Client: How can a small protein grip a site that mixes greasy helix faces, an exposed strand edge and scattered charges? It has to cover the nonpolar parts without stranding polar groups away from water.

The target is a glutathione transferase from Diptera: MPMGQMPVLEVDGKRVHQSLAMCRYVAKVVGVAGNNPFEDLQIDAIVDTINEFRLKIAIVSYEPDDAVKEKKMITLTQEVIPFYLTKLNVIAKENGGHLVLNRTTWADIYFAGIIDYLNYLTKLDLLENFPNLREVVEKVLSNENIQKYIAQRPVTEV

The starting design is a 63-residue minibinder: GDDNPDRAVSAEVRFERDEDGRPVLVADFTTKSGRRVRVTTPLLPHELGRPLLLVVAQKRARQ

This is the structural model for those sequences.
Amino acid sequence: MPMGQMPVLEVDGKRVHQSLAMCRYVAKVVGVAGNNPFEDLQIDAIVDTINEFRLKIAIVSYEPDDAVKEKKMITLTQEVIPFYLTKLNVIAKENGGHLVLNRTTWADIYFAGIIDYLNYLTKLDLLENFPNLREVVEKVLSNENIQKYIAQRPVTEV
Amino acid sequence: GDDNPDRAVSAEVRFERDEDGRPVLVADFTTKSGRRVRVTTPLLPHELGRPLLLVVAQKRARQ
Repeated sequence: MPMGQMPVLEVDGKRVHQSLAMCRYVAKVVGVAGNNPFEDLQIDAIVDTINEFRLKIAIVSYEPDDAVKEKKMITLTQEVIPFYLTKLNVIAKENGGHLVLNRTTWADIYFAGIIDYLNYLTKLDLLENFPNLREVVEKVLSNENIQKYIAQRPVTEV
Repeated sequence: GDDNPDRAVSAEVRFERDEDGRPVLVADFTTKSGRRVRVTTPLLPHELGRPLLLVVAQKRARQ
């Protein structure tokens, strides 16, 4: 993997390289984190759940043996994907189209930022039958600055 | 929230290329406490949540 493709956060010249740690700090900078430690805990718990889901998909996608991968894809599709997405979809309904705290937090933005990649890895439309999660993503993508970014970003495979 | 000393009071987000010519997003923030924050991120599919967070800051910094 190219080493030049790692994210870098610099704060007063000090470098940090951890992906979710960087997102958590940036969320404070841009105002989409919690307003107190307990709210931050609630957001972290949801983000950790989303990241567990992502990692379980990634492990199957990385499997080099086609026959083993096919078997793992059956379990992923029949058990793992429904378990996580049904739970998250209920949470999104309970939070008015948000993943936590009834408002936009970095949990929503993180989920919206990775869902296309997860669809690519699984070859599925993961949110086809999860309308509350689709609403979470649509709300994030309705942001004018995000729309401008998407229109301007260089074309990538995914 | 609003009493957060690390909250951005200015933000600039731009596309650049790294030494290998690959596209990156660079965000420079100045916080309420005067801290300088720079994020440089490649546009990797599995990490696109970070660029979305950065562009939200542009909207809020216009206050």

Consultant: Every structure and outcome here is a computer prediction, with no laboratory measurement behind it. The binder's third strand pairs with the target's V8 to D12, while its helix lies against the target's helices. Each design is compared with the best so far, the working design.

Client: Take E47D. Binder E47, in the loop before the helix, has no lasting target contact.

Consultant: Predicted affinity rises, so this becomes the working design. D47 only grazes target G113, I114, Y117 and R153, but binder L52 now meets target G113, and binder V56 meets target I109. The shorter acid may let the helix settle closer.

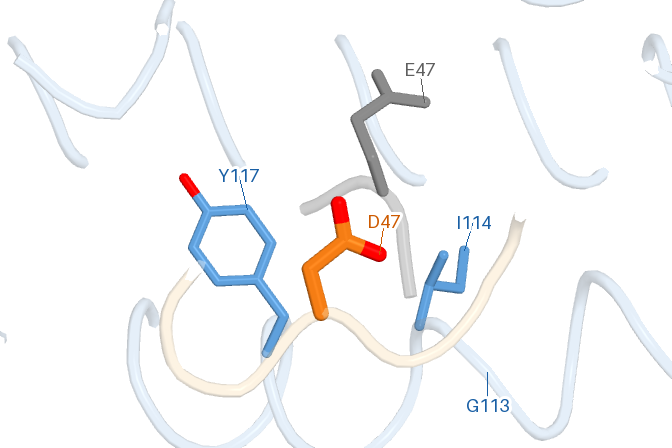
E47D near target G113, I114 and Y117, with the old side chain overlaid in gray, the new one in orange and target residues in blue. Dashes in these pictures mark polar contacts in a single prediction; a bond that most other predictions lack is treated as absent in the text.

Client: What about F15L+L48M? In the first strand, F15 rests on target Y149 and Q152 to P154. In the helix, L48 touches target G113, I150 and R153, with a backbone hydrogen bond to G113.

Consultant: The ranking holds level, and neither is kept. L15 retains only target Q152 and P154, while M48 reproduces the leucine's contacts. Both swaps remain nonpolar, which may be why they are tolerated.

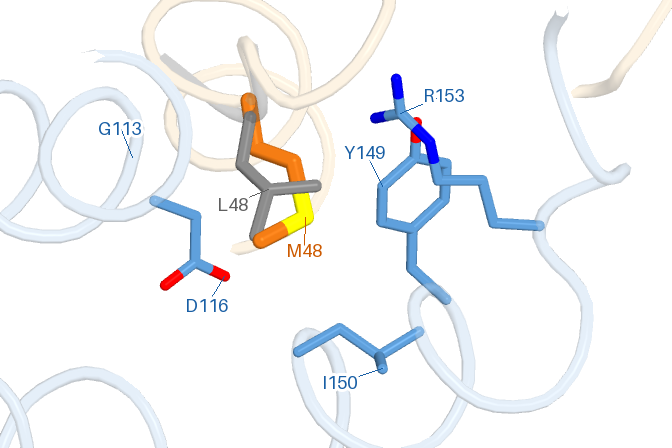
L48M beside target G113, I150 and R153.

Client: And V56L? This helix valine leans on target I109.

Consultant: It is a poorer predicted binder. L56 also reaches target N143 and I146, but binder L52 comes off target G113. The longer side chain may prop the helix away.

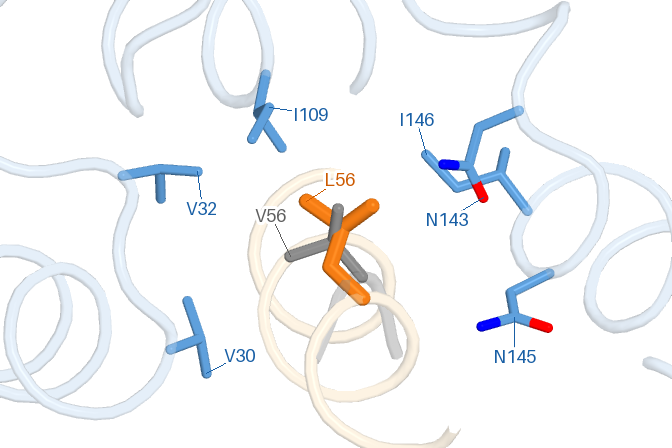
V56L among target I109, N143 and I146.

Client: What does A8E do? A8, in an early loop, touches target V29 and bonds to it backbone to backbone.

Consultant: Predicted affinity is essentially unchanged, so A8 stays. E8 preserves both interactions, probably because the backbone bond needs no particular side chain.

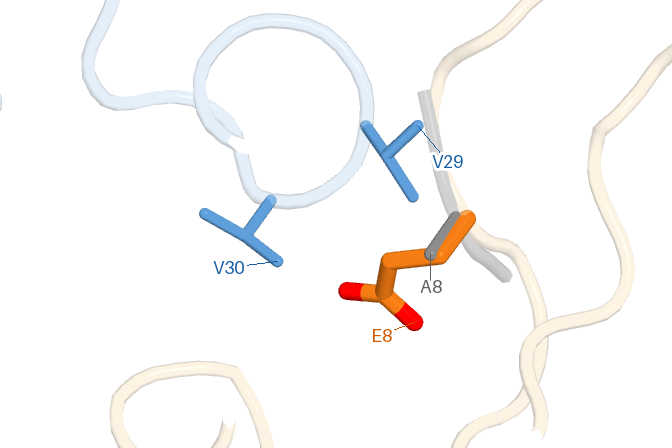
A8E beside target V29 and V30.

Client: How about L48Q+Q58E? L48 lies against target G113, I150 and R153, and the backbone of Q58, just past the helix, bonds to target N145.

Consultant: The pair ranks about the same and is set aside. Q48 gives up target I150 but hydrogen-bonds to target Y149 and R153. E58 only skims target N145, which bonds to binder V55's backbone instead. Gains and losses may cancel.

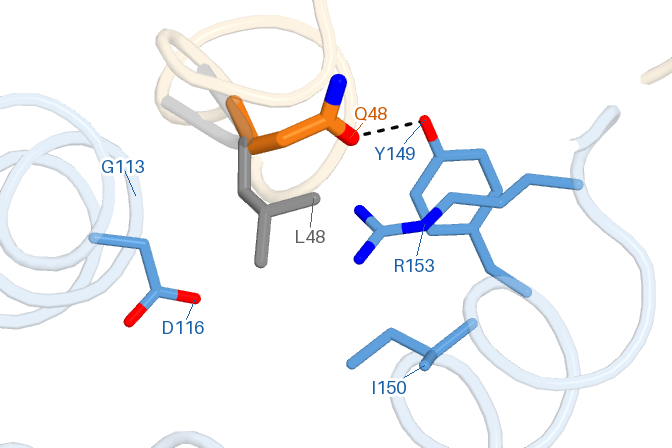
L48Q near target G113, Y149 and R153.

Client: Consider E16V+P45A. Strand residue E16 has no stable target partner, and loop residue P45 sits on target T156 and V158.

Consultant: The modelled interface holds steady, and neither is adopted. V16 also stays clear of the target, and A45 just brushes target R153 and T156. The proline's contacts look peripheral.

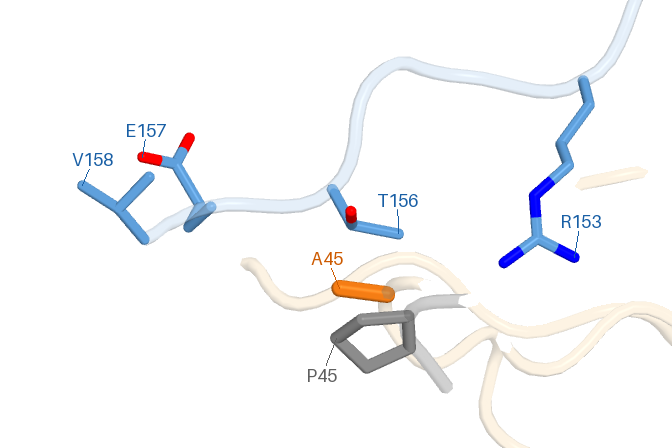
P45A near target R153, T156 and V158.

Client: What of F15Y+P51F? F15 covers target Y149 and Q152 to P154, and helix residue P51 also touches Y149.

Consultant: This ranks lower. Y15 bonds to the backbone of target Y149, while F51 faces target C23, W106, I109 and Y110 instead. That change of partners suggests a disturbed helix, though neither mutation can be blamed alone.

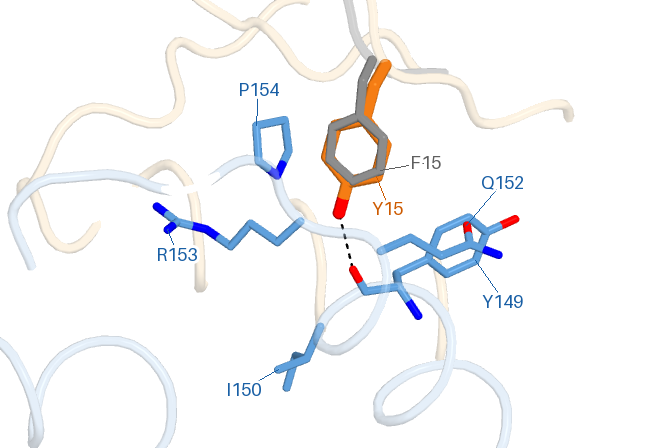
F15Y beside target Y149, Q152, R153 and P154.

Client: Suppose V55R, where the helix valine nestles against target I146 and Y149.

Consultant: Predicted affinity falls sharply, and no binding arrangement can be trusted. A long, charged side chain probably cannot fit this snug nonpolar spot.

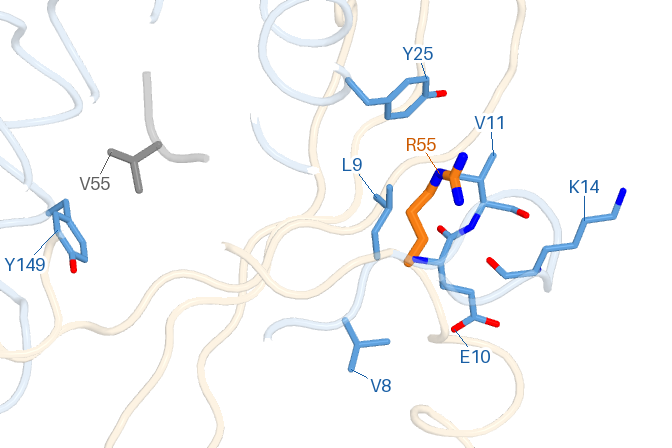
V55R overlaid on the working design's pose, with target residues including V8, Y25 and Y149.

Client: And L25A? Binder L25, in the second strand, contacts target Y149.

Consultant: The modelled interface deteriorates. A25 no longer holds that contact, the binder shifts, and its N4 and D6 lose target K28 and Y25, respectively. The leucine's bulk seems to help position the whole binder.

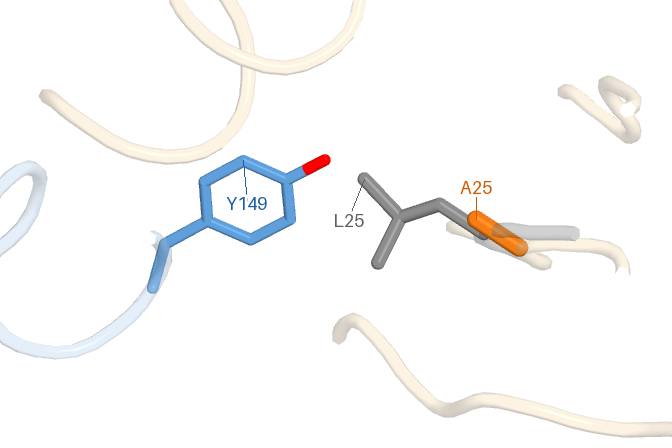
L25A beside target Y149.

Client: What happens with L52W? This helix leucine meets target G113, I146 and Y149.

Consultant: Predicted affinity hardly moves, so L52 remains. W52 adds target A112, V140, L141 and I150, but binder L43 and L44 let go of target R153. The pocket appears to accept a large ring, at some cost to the nearby loop.

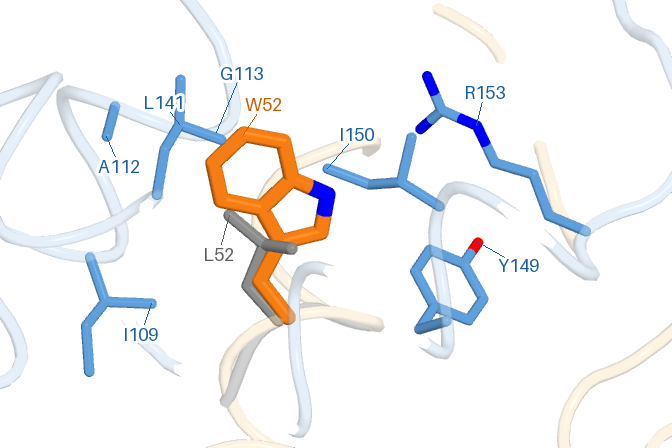
L52W among target A112, G113, L141, Y149 and I150.

Client: Then L48Q+L52Y? Both leucines touch target G113, with L48 also on I150 and R153, and L52 on I146 and Y149.

Consultant: This is a better predicted binder and becomes the working design. Y52 extends to target I109, L141 and I150, while Q48 keeps the backbone bond to target G113. The same loop contacts go as with tryptophan, so tyrosine may simply fit better, but its share cannot be separated from the glutamine's.

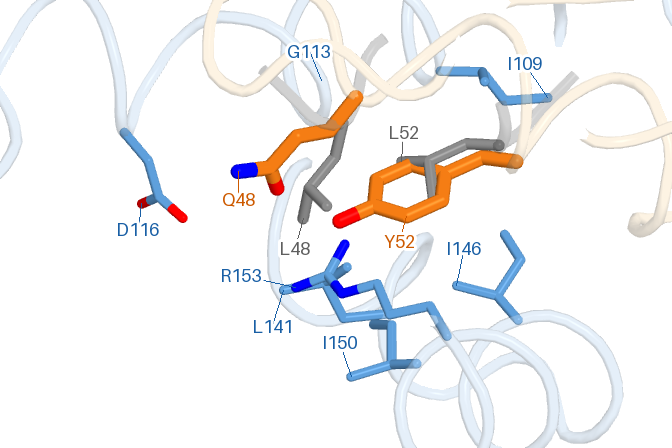
L48Q+L52Y with target I109, G113, L141, I146 and I150.

Client: How does A8L+F29V fare? Binder A8 touches target V29, and binder F29, in the second strand, covers target V29 and V30.

Consultant: Predicted affinity falls. L8 adds target V30, but the binder's new valine scarcely reaches target V29. Losing the ring is a plausible cause, although A8L may contribute.

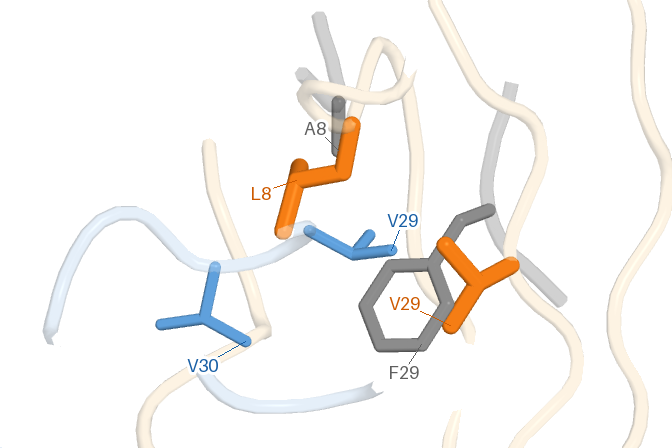
A8L+F29V beside target V29 and V30.

Client: What about Y52R? The tyrosine lies among target I109, G113, L141, I146, Y149 and I150.

Consultant: It ranks far lower, with no reliable placement on the target. This pocket takes leucine, tryptophan or tyrosine, so burying a charge there is the likely problem.

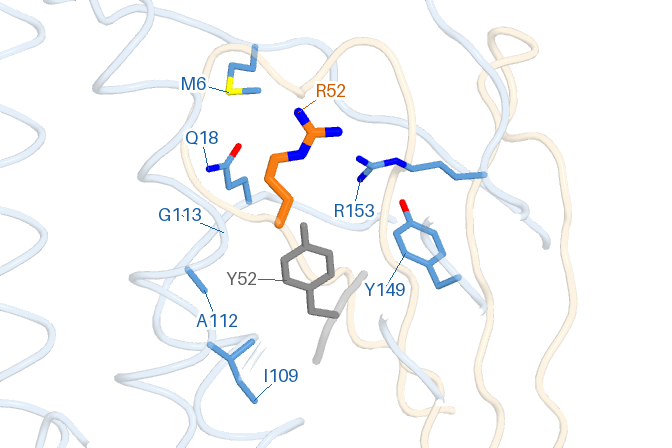
Y52R overlaid on the working design's pose, with target residues including I109, G113 and Y149.

Client: And R50M? This helix arginine makes only glancing contact with target S19.

Consultant: The modelled interface improves, and M50 joins the working design. It lies against target M22, C23 and V26, a nonpolar patch that should suit a flexible, uncharged side chain. Binder D47 also gains a salt bridge to target R54.

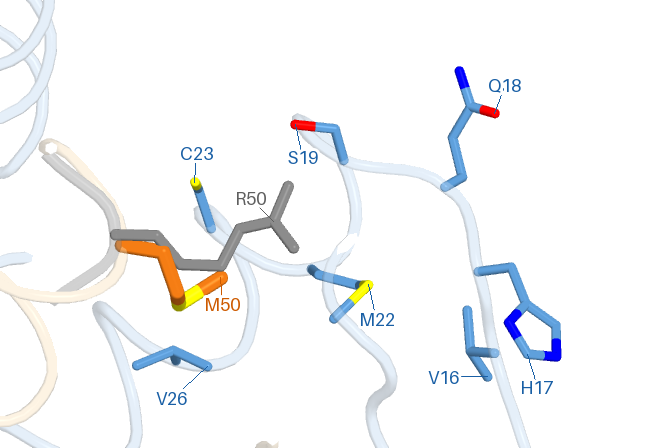
R50M near target S19, M22, C23 and V26.

Client: Take R22L+F29I. Binder R22, in the second strand, has no consistent target contact, while F29 spans target V29 and V30.

Consultant: The result is a poorer predicted binder. L22 finds no partner either, I29 reaches only target V29, and binder V56 loses target V30, I109 and N143. Suspicion falls on the missing ring, though R22L could matter indirectly.

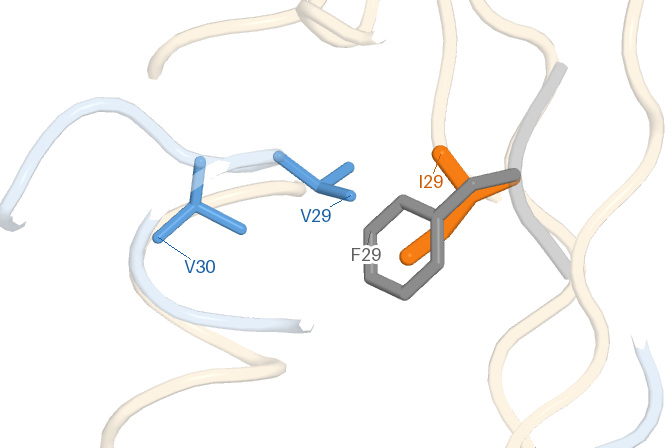
F29I beside target V29 and V30.

Client: What of F29L+Q48H? F29 rests on those same target valines, and Q48 bonds to target Y149, R153 and the G113 backbone.

Consultant: It ranks lower. L29 has only a faint contact with target V29, and H48 keeps the backbone bond but loses those to target Y149 and R153. Either could be costly. Every replacement of F29 accompanies a decline, but always alongside another mutation.

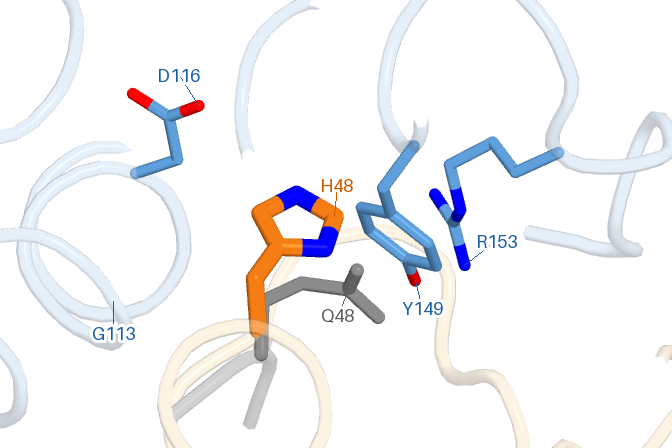
Q48H near target G113, Y149 and R153.

Client: How about H46S+G49T? Loop residue H46 touches target Y117, and helix residue G49 lies only loosely near target I109 and G113.

Consultant: Predicted affinity rises, and both are carried forward. S46 still meets target Y117, while T49 fits against target C23, I109 and Y110. Threonine may fill a gap left by glycine, though neither mutation is isolated. Binder R60 also gains a salt bridge to target E144.

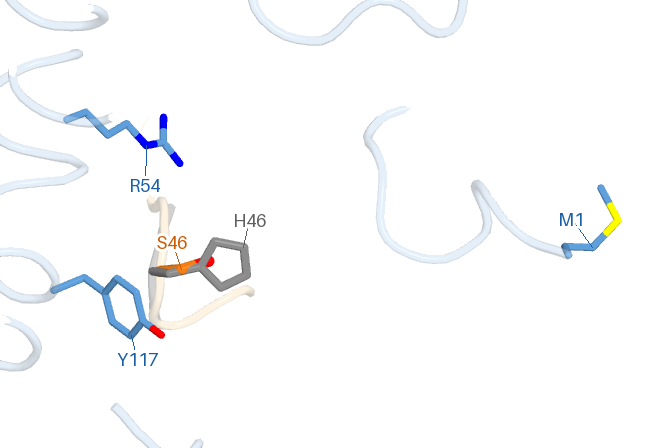
H46S near target R54 and Y117.

Client: Which design comes out best overall?

Consultant: That one, carrying H46S+E47D+L48Q+G49T+R50M+L52Y. It ranks far above the start, with a confidently modelled interface.

Its sequence is: GDDNPDRAVSAEVRFERDEDGRPVLVADFTTKSGRRVRVTTPLLPSDQTMPYLLVVAQKRARQ

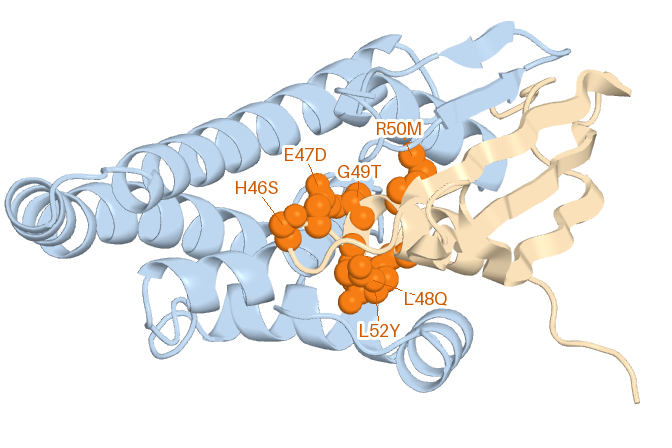
The final complex, with the target pale blue, the binder pale orange and the changed side chains as orange spheres.

Client: So what does this target want from a binder?

Consultant: The predictions favor a strand paired with target V8 to D12 and a helix with a closely fitted, mostly nonpolar face. On the binder, that means tyrosine at 52 in the pocket by target L141, I146 and I150, methionine at 50 on target M22, C23 and V26, and compact valines at 55 and 56. Leucine at 25 supports the contact with target Y149, and phenylalanine at 29 probably gives the reach to cover target V29 and V30.

Around that core, they favor a short acid at binder position 47, near target R54. Serine at 46, glutamine at 48 and threonine at 49 are favored too, though only in combinations. They argue against arginine at 52 or 55, lengthening 56 to leucine, trimming 25 to alanine and, less certainly, giving up the ring at 29.